Interviewer: The target is a DUF7344 domain-containing protein from Halobacteria.

Target sequence: MSNDPPPWLGTISTFVAVKANQEEVITMCSLLANRRRQLVILYLLNRDPDEWISMEEIARWVTAVRYEYSLEEAKGADYRNIRESLRHTHLRTLADAGVIKYDAQQTRVTPDARLPEVGRVFLHLLLLSSDVDGMMS

Starting minibinder sequence: MSYGEELLFDASSILQDNPSLTRKKRKAIRKFMRLNIRVRAAVAGEDGPEVYAELKAKYLPDDDDDDDD

Predicted starting complex, target first:
């Protein structure tokens, strides 16, 4: 929110606040609209927030969950596809939103300030949206 | 409690405290919980199977594995 506006500008300030909240909602939903990003978020929610974790470790776990492999089986083409999508797209997307810090040179990540909030949004979206899915589809 | 464990507890509480939730909502929340448990098991390394079984028994005792994708 900006500084207090003059009284006659209060309606404009309220409109800007509503627009900003809508953009926040769009951002959160967009972050969660991809299965690989959902799994990265869940993985990091369960790690020490001070820990830097290699992209390869995350990609292996995401692959294992996505295809129901053991971690030892999470290699080959499926793993490489997921690893490259994280490297080139998803980690940057999460970092730009303040969910992770991404060190592209060392290819490792650590949680950032928005991570817990995204986790709670994820749970609440499952609770709120599942009943209306059939009615609104 | 880690953030993931807090979410697991919150999701479990929702299931226990809201018996009128539809089957669809319950299924989605249980899937979310299973994913959290899988991550915690993966982080546990060699102890993963024991961690998975312990957490599943604690939070998902009915062990109803759905055929969701």
């Amino acid at each position: 929110m900006s500084n207090d506006p003059p009284p006659w500008l209060g309606t404009i300030s309220t409109f800007v606040a509503v627009k900003a909240n809508q953009e926040e909602v769009i951002t959160m939903c967009s972050l969660l609209a991809n299965r690989r990003r959902q799994l990265v978020i869940l993985y990091l929610l369960n790690r020490d927030p001070d820990e830097w974790i290699s992209m390869e470790e995350i990609a292996r776990w995401v692959t294992a969950v996505r295809y129901e492999y053991s971690l030892e089986e999470a290699k080959g083409a499926d793993y490489r596809n997921i690893r490259e999508s994280l490297r080139h797209t998803h980690l940057r997307t999460l970092a730009d939103a303040g969910v992770i810090k991404y060190d592209a040179q060392q290819t490792r990540v650590t949680p950032d300030a928005r991570l817990p909030e995204v986790g709670r949004v994820f749970l609440h979206l499952l609770l709120l949206s599942s009943d209306v899915d059939g009615m609104m589809s | 409690m880690s953030y993931g464990e807090e979410l697991l507890f919150d999701a479990s509480s929702i299931l226990q405290d809201n018996p009128s939730l539809t089957r669809k909502k319950r299924k989605a929340i249980r899937k979310f919980m299973r994913l959290n448990i899988r991550v915690r098991a993966a982080v546990a390394g060699e102890d993963g199977p024991e961690v998975y079984a312990e957490l599943k028994a604690k939070y998902l005792p009915d062990d109803d594995d759905d055929d969701d994708d």

All structures and outcomes here are computed predictions, untested by experiment.

What do G4P and A11L, both in the binder's first helix, do to the starting design?

Designer: The mutant is predicted to bind far worse, so the start remains our reference, the best design so far. There, G4 forms a backbone-to-backbone hydrogen bond with target L45, and A11 rests against target L123. The mutant cannot be placed reliably. Proline restricts the backbone and leucine needs more room than alanine, so either could be responsible.

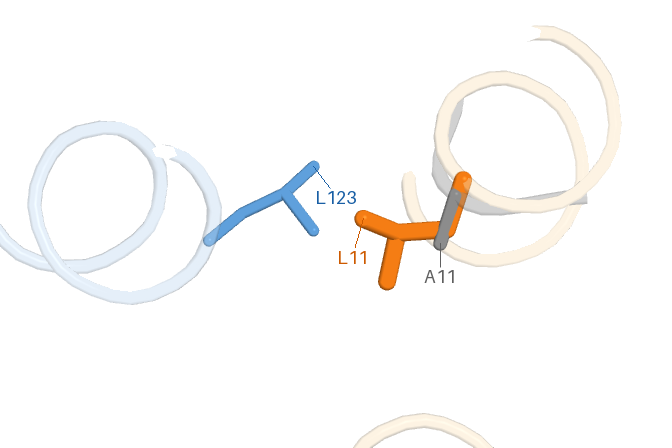
A11L, overlaid on the reference pose beside target L123, with the old side chain gray, the new one orange and the target blue. The close-ups each come from a single predicted structure, whose polar contacts are dashed; only those that persist from model to model count as bonds in the text.

Interviewer: What about G4V with A42I, in the second helix?

Designer: That pair is predicted to destabilize the complex greatly. Both mutations put branched side chains where small residues meet the target, at its L45 and W61 respectively. Crowding is plausible, but there is no dependable pose to confirm it.

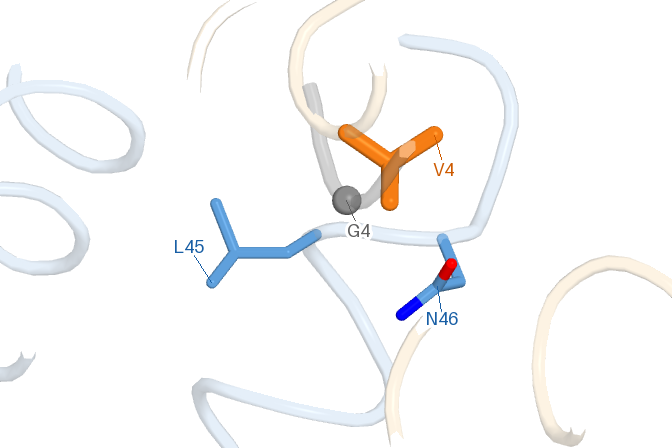
G4V beside target L45 and N46.

Interviewer: How do K25Y and R40M, both in the second helix, fare?

Designer: By the model, this mutant is far less likely to bind. In the reference, K25 hydrogen-bonds to the backbone of target L127 and lies against L127 and S130, while binder R40 hydrogen-bonds to target N46. Replacing both flexible, positively charged donors may remove useful anchors, though the new arrangement is uncertain.

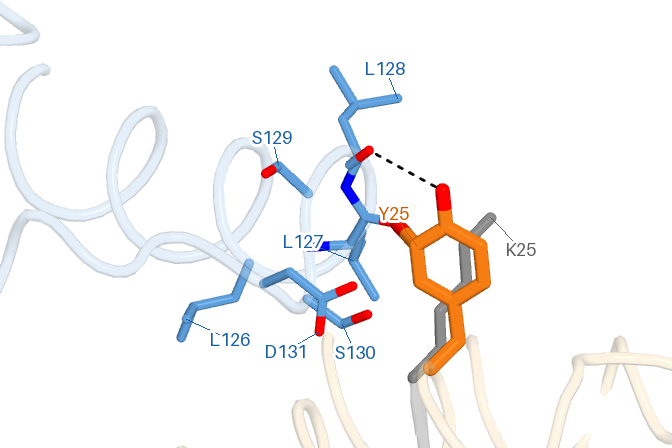
K25Y with the target stretch from L126 to D131.

Interviewer: And A11L combined with K25Q?

Designer: Predicted binding is far worse, with no settled pose. Leucine again adds bulk beside target L123. Glutamine can donate a hydrogen bond, but it is neutral and shorter than lysine, and may not reach the backbone of target L127.

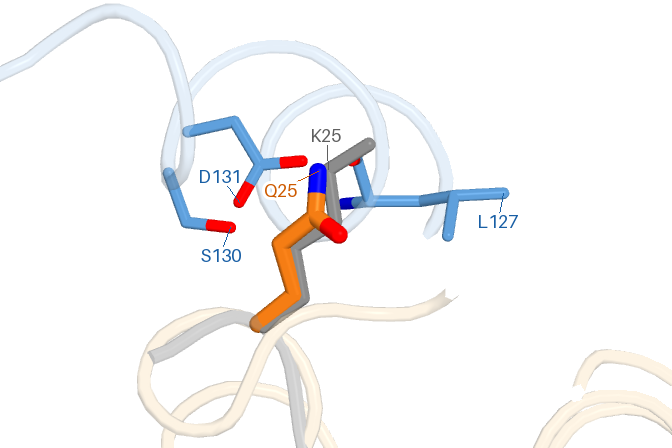
K25Q, overlaid on the reference pose near target L127, S130 and D131.

Interviewer: What happens with G4V and F32S?

Designer: The complex is predicted to be much less stable. Binder F32, in the second helix, sits in a hydrophobic patch of target L42, F122, L123 and L126, which a small polar serine would probably leave unfilled. However, the mutant has no trustworthy placement, and G4V may contribute too.

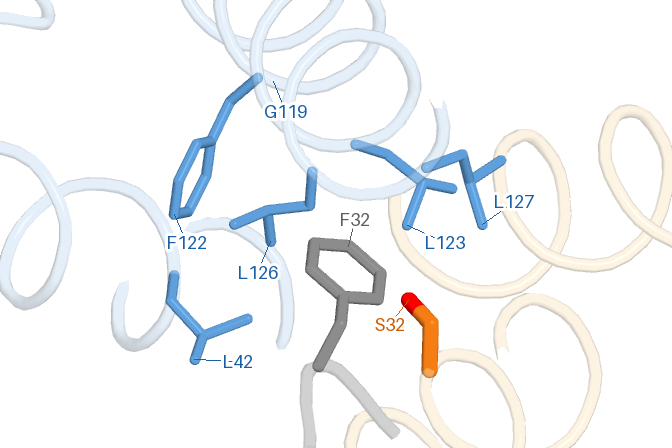
F32S among target L42, F122, L123 and L126.

Interviewer: What about L7F and I14W in the first helix?

Designer: They make binding far less likely, by the model. Binder L7 lies against target L45, G119 and R120, and binder I14 against target L123 and L127. Aromatic rings may be too bulky for these spots, although where they would end up is unresolved.

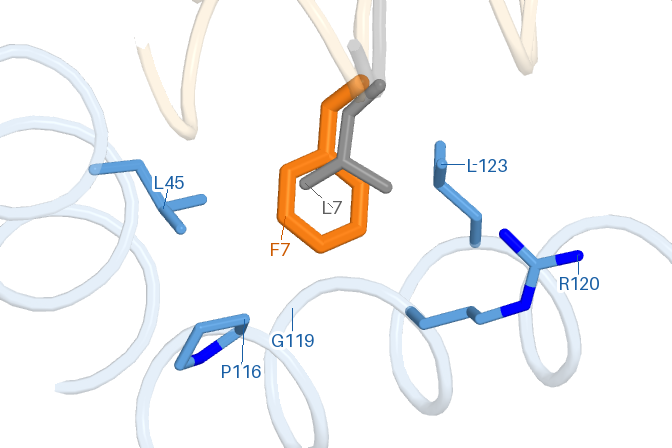
L7F near target L45, P116, G119, R120 and L123.

Interviewer: How do V39A and A42S in the second helix compare?

Designer: This mutant is predicted to bind far better and becomes the reference. V39 touches target L42, Y43, N46 and W61, and alanine keeps all but L42. A42 rests on target W61, whereas serine only grazes W61 and Y43. Elsewhere, binder Y3 loses its contact with target L45, and binder R40 its hydrogen bond to target N46.

These losses do not explain the gain. Alanine favors helices more than valine does and might ease a tight fit, but neither mutation can be credited alone.

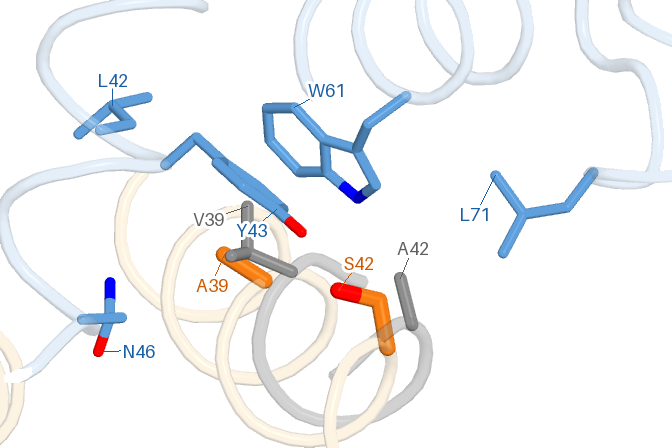
V39A and A42S with target L42, Y43, N46 and W61.

Interviewer: With those carried forward, what do K25E and N36S do?

Designer: They are predicted to destabilize the complex. Glutamate cannot donate lysine's hydrogen bond to the backbone of target L127 and hardly meets that residue. Further along the second helix, N36 hydrogen-bonds to target N46, while the shorter serine just brushes N46 and L42. Either lost bond could matter.

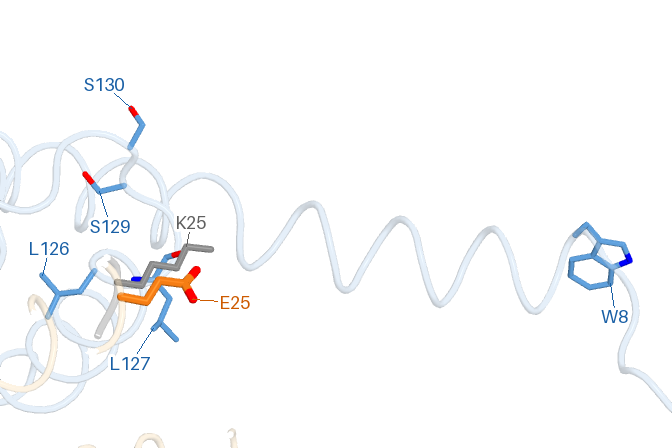
K25E near target L126, L127, S129 and S130.

Interviewer: And G4K with F32V?

Designer: By the model, that mutant is much less likely to bind. K4 gains a salt bridge with target D48 and touches N46, but loses glycine's backbone bond to target L45. V32 retains target L42, F122 and L126 but no longer reaches L123.

Other contacts shift as well: binder K25 and N36 gain hydrogen bonds to the target backbone, while binder Y3 and L7 lose target P116 and R120 respectively. The new polar contacts apparently do not make up for the altered fit.

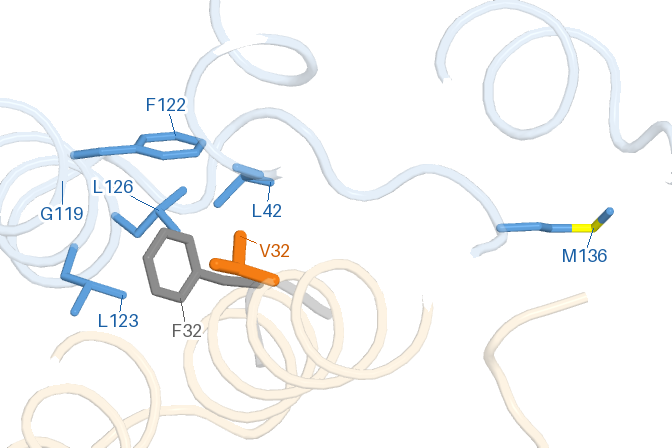
F32V among target L42, F122, L123 and L126.

Interviewer: What comes of K25Y with L35M?

Designer: Far worse binding is predicted. In the reference, L35 in the second helix meets target L42 and V65, and binder K25 holds the backbone of target L127. The mutant's contacts cannot be assigned with confidence. K25Y is a suspect because every mutant replacing that lysine fares worse, but each carries another mutation too.

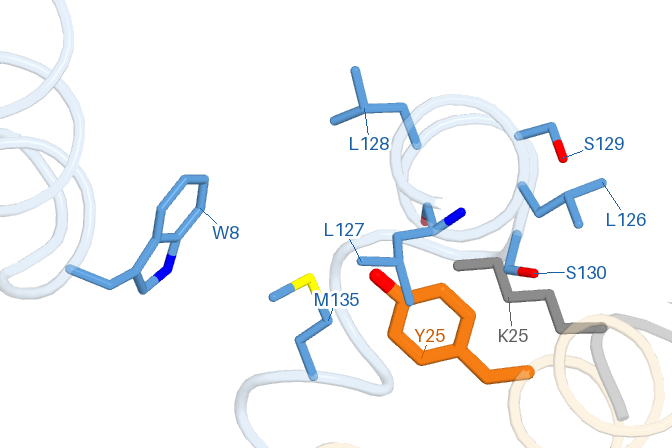
K25Y beside target L126, L127, L128, S129 and S130.

Interviewer: How about G4F and L7Q?

Designer: Together they are predicted to destabilize the complex severely. F4 keeps the backbone bond to target L45 and adds contact with N46. Q7 keeps target L45 and G119 but loses R120. Binder Y3 and R40 even gain contacts, so the contacts poorly explain such a large drop. Bulk at position 4 or a partly buried amide at position 7 may be costly.

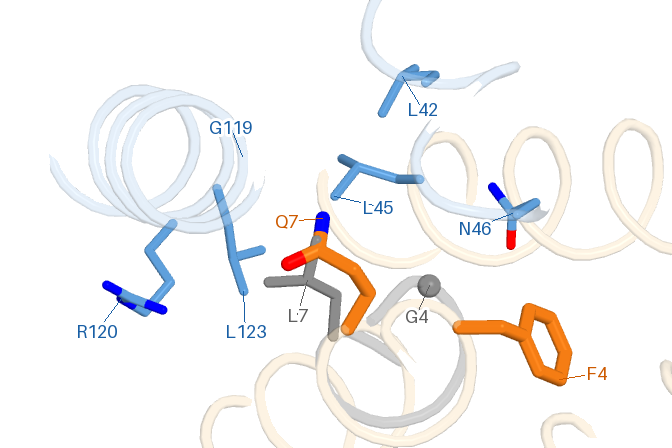
G4F and L7Q with target L45, N46, G119 and R120.

Interviewer: What do F32M and V43I do?

Designer: They are predicted to stabilize the complex, and this mutant becomes the reference. M32 keeps phenylalanine's partners, target L42, F122, L123 and L126, and adds M136. Further along the second helix, V43 touches only target R47, while isoleucine also reaches Y43 and N46.

Binder I29 gains target L123, although binder L7 loses target L45 and R120, and binder A39 loses target N46. Flexible methionine may fit the patch better, or isoleucine may fill spare room; their effects cannot be separated.

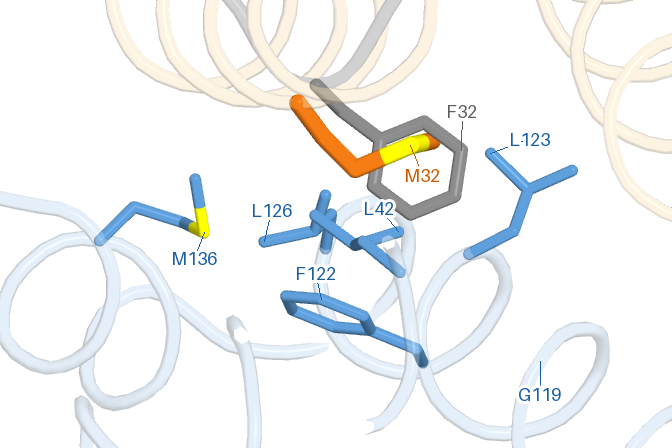
F32M among target L42, F122, L123, L126 and M136.

Interviewer: On that background, what about K31Y and R38V in the second helix?

Designer: The mutant is predicted to bind worse. K31 touches target M136 and hydrogen-bonds to its backbone, despite the like charge of target R35 nearby; tyrosine makes no lasting contact. Binder R38 hydrogen-bonds to the backbone of target A64 and lies against V65, whereas valine merely skims target W61. Losing those bonds seems to outweigh any relief from repulsion.

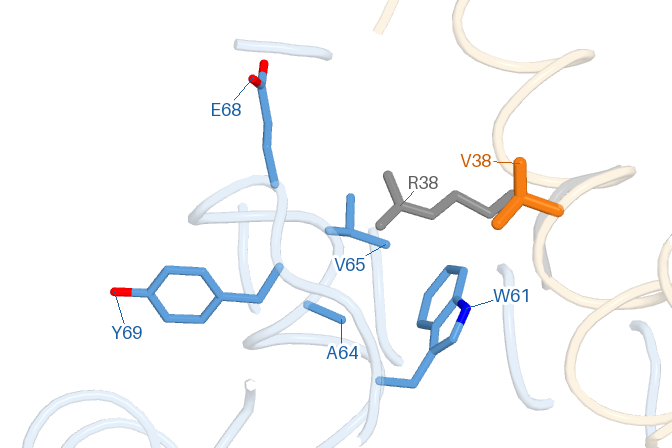
R38V near target W61, A64 and V65.

Interviewer: And Y3W in the first helix with L35E?

Designer: Predicted binding is about the same, so the reference stays. W3 keeps tyrosine's contacts with target L45, P49 and P116 and adds L115. E35 keeps leucine's contacts with target L39 and V65, loses L42 and forms a salt bridge with target R35. Binder A39 also regains target N46. The cost of partly burying a charge might offset these gains.

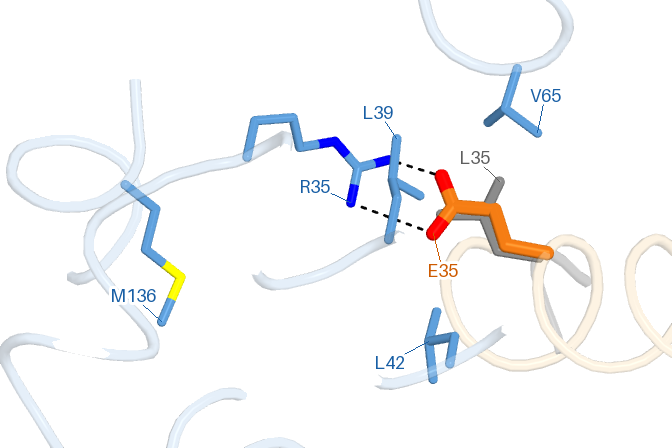
Binder L35E with target R35, L39, L42 and V65.

Interviewer: What happens with L35H and D69P?

Designer: By the model, this mutant is about as likely to bind as the reference, and it is not kept. H35 stays against target L39 and V65 but gives up L42. At the binder's tail, proline rests on target E68, which aspartate scarcely reaches. Both effects may be small, or they may cancel.

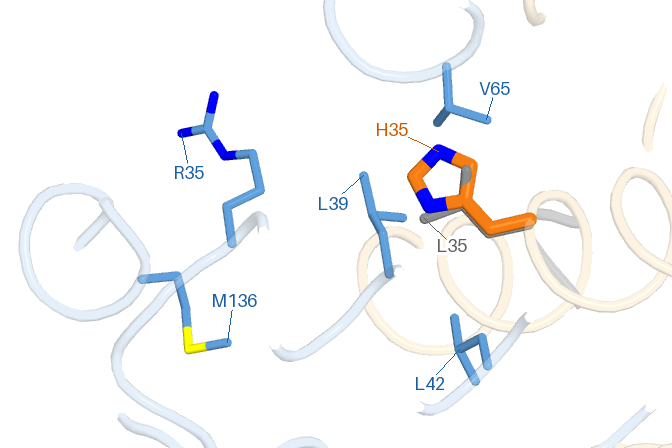
Binder L35H with target R35, L39, L42 and V65.

Interviewer: How do D10A in the first helix and I29V in the second fare?

Designer: Predicted stability is essentially unchanged, and the reference stands. D10 only grazes target L123, while alanine meets target F15. Shortening binder I29 to valine preserves contact with target L123 and L127 but loses L126, an exchange that appears tolerable in this pairing.

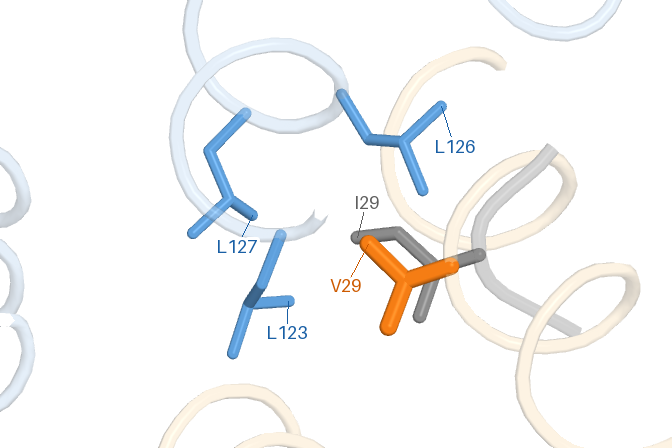
I29V beside target L123, L126 and L127.

Interviewer: Which design is best overall?

Designer: The one carrying F32M, V39A, A42S and V43I, which is predicted to bind far better than the start and has a confidently modelled interface.

Its sequence is: MSYGEELLFDASSILQDNPSLTRKKRKAIRKMMRLNIRARASIAGEDGPEVYAELKAKYLPDDDDDDDD

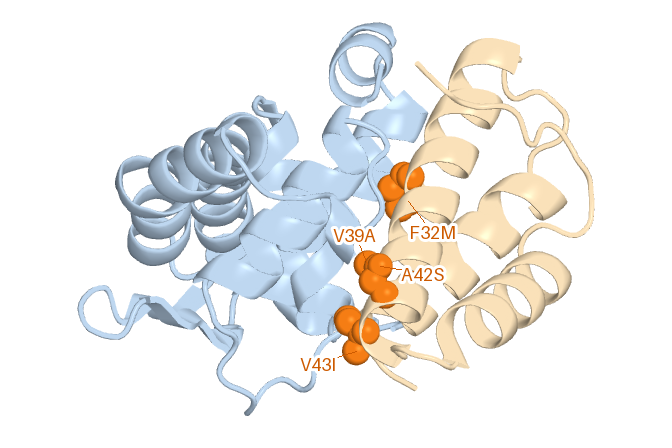
The whole final complex, with the target pale blue, the binder pale orange and the side chains of F32M, V39A, A42S and V43I as orange spheres.

Interviewer: What does this target want from a binder?

Designer: The predictions favor hydrophobic side chains of fitting size over target L42, F122, L123, L126 and L127. Binder position 32 is central and appears to suit a long nonpolar residue such as methionine, supported by L7, A11, I14, L21 and I29. Around target Y43, R47 and W61, the favored binder combination is small A39 and S42 with the larger I43.

They also favor keeping the hydrogen bonds from binder G4, K25, K31 and R38 to the target backbone, and from binder N36 to target N46. Binder positions 3, 10, 29, 35 and 69 seem to allow some variation.

Because the mutations come in pairs, advice on any single position is an inference. With that limit, the predictions argue against replacing binder G4, adding bulk at 7, 11 or 14, shrinking 32 to serine or valine, and giving up the long, positively charged side chains that reach the target's backbone.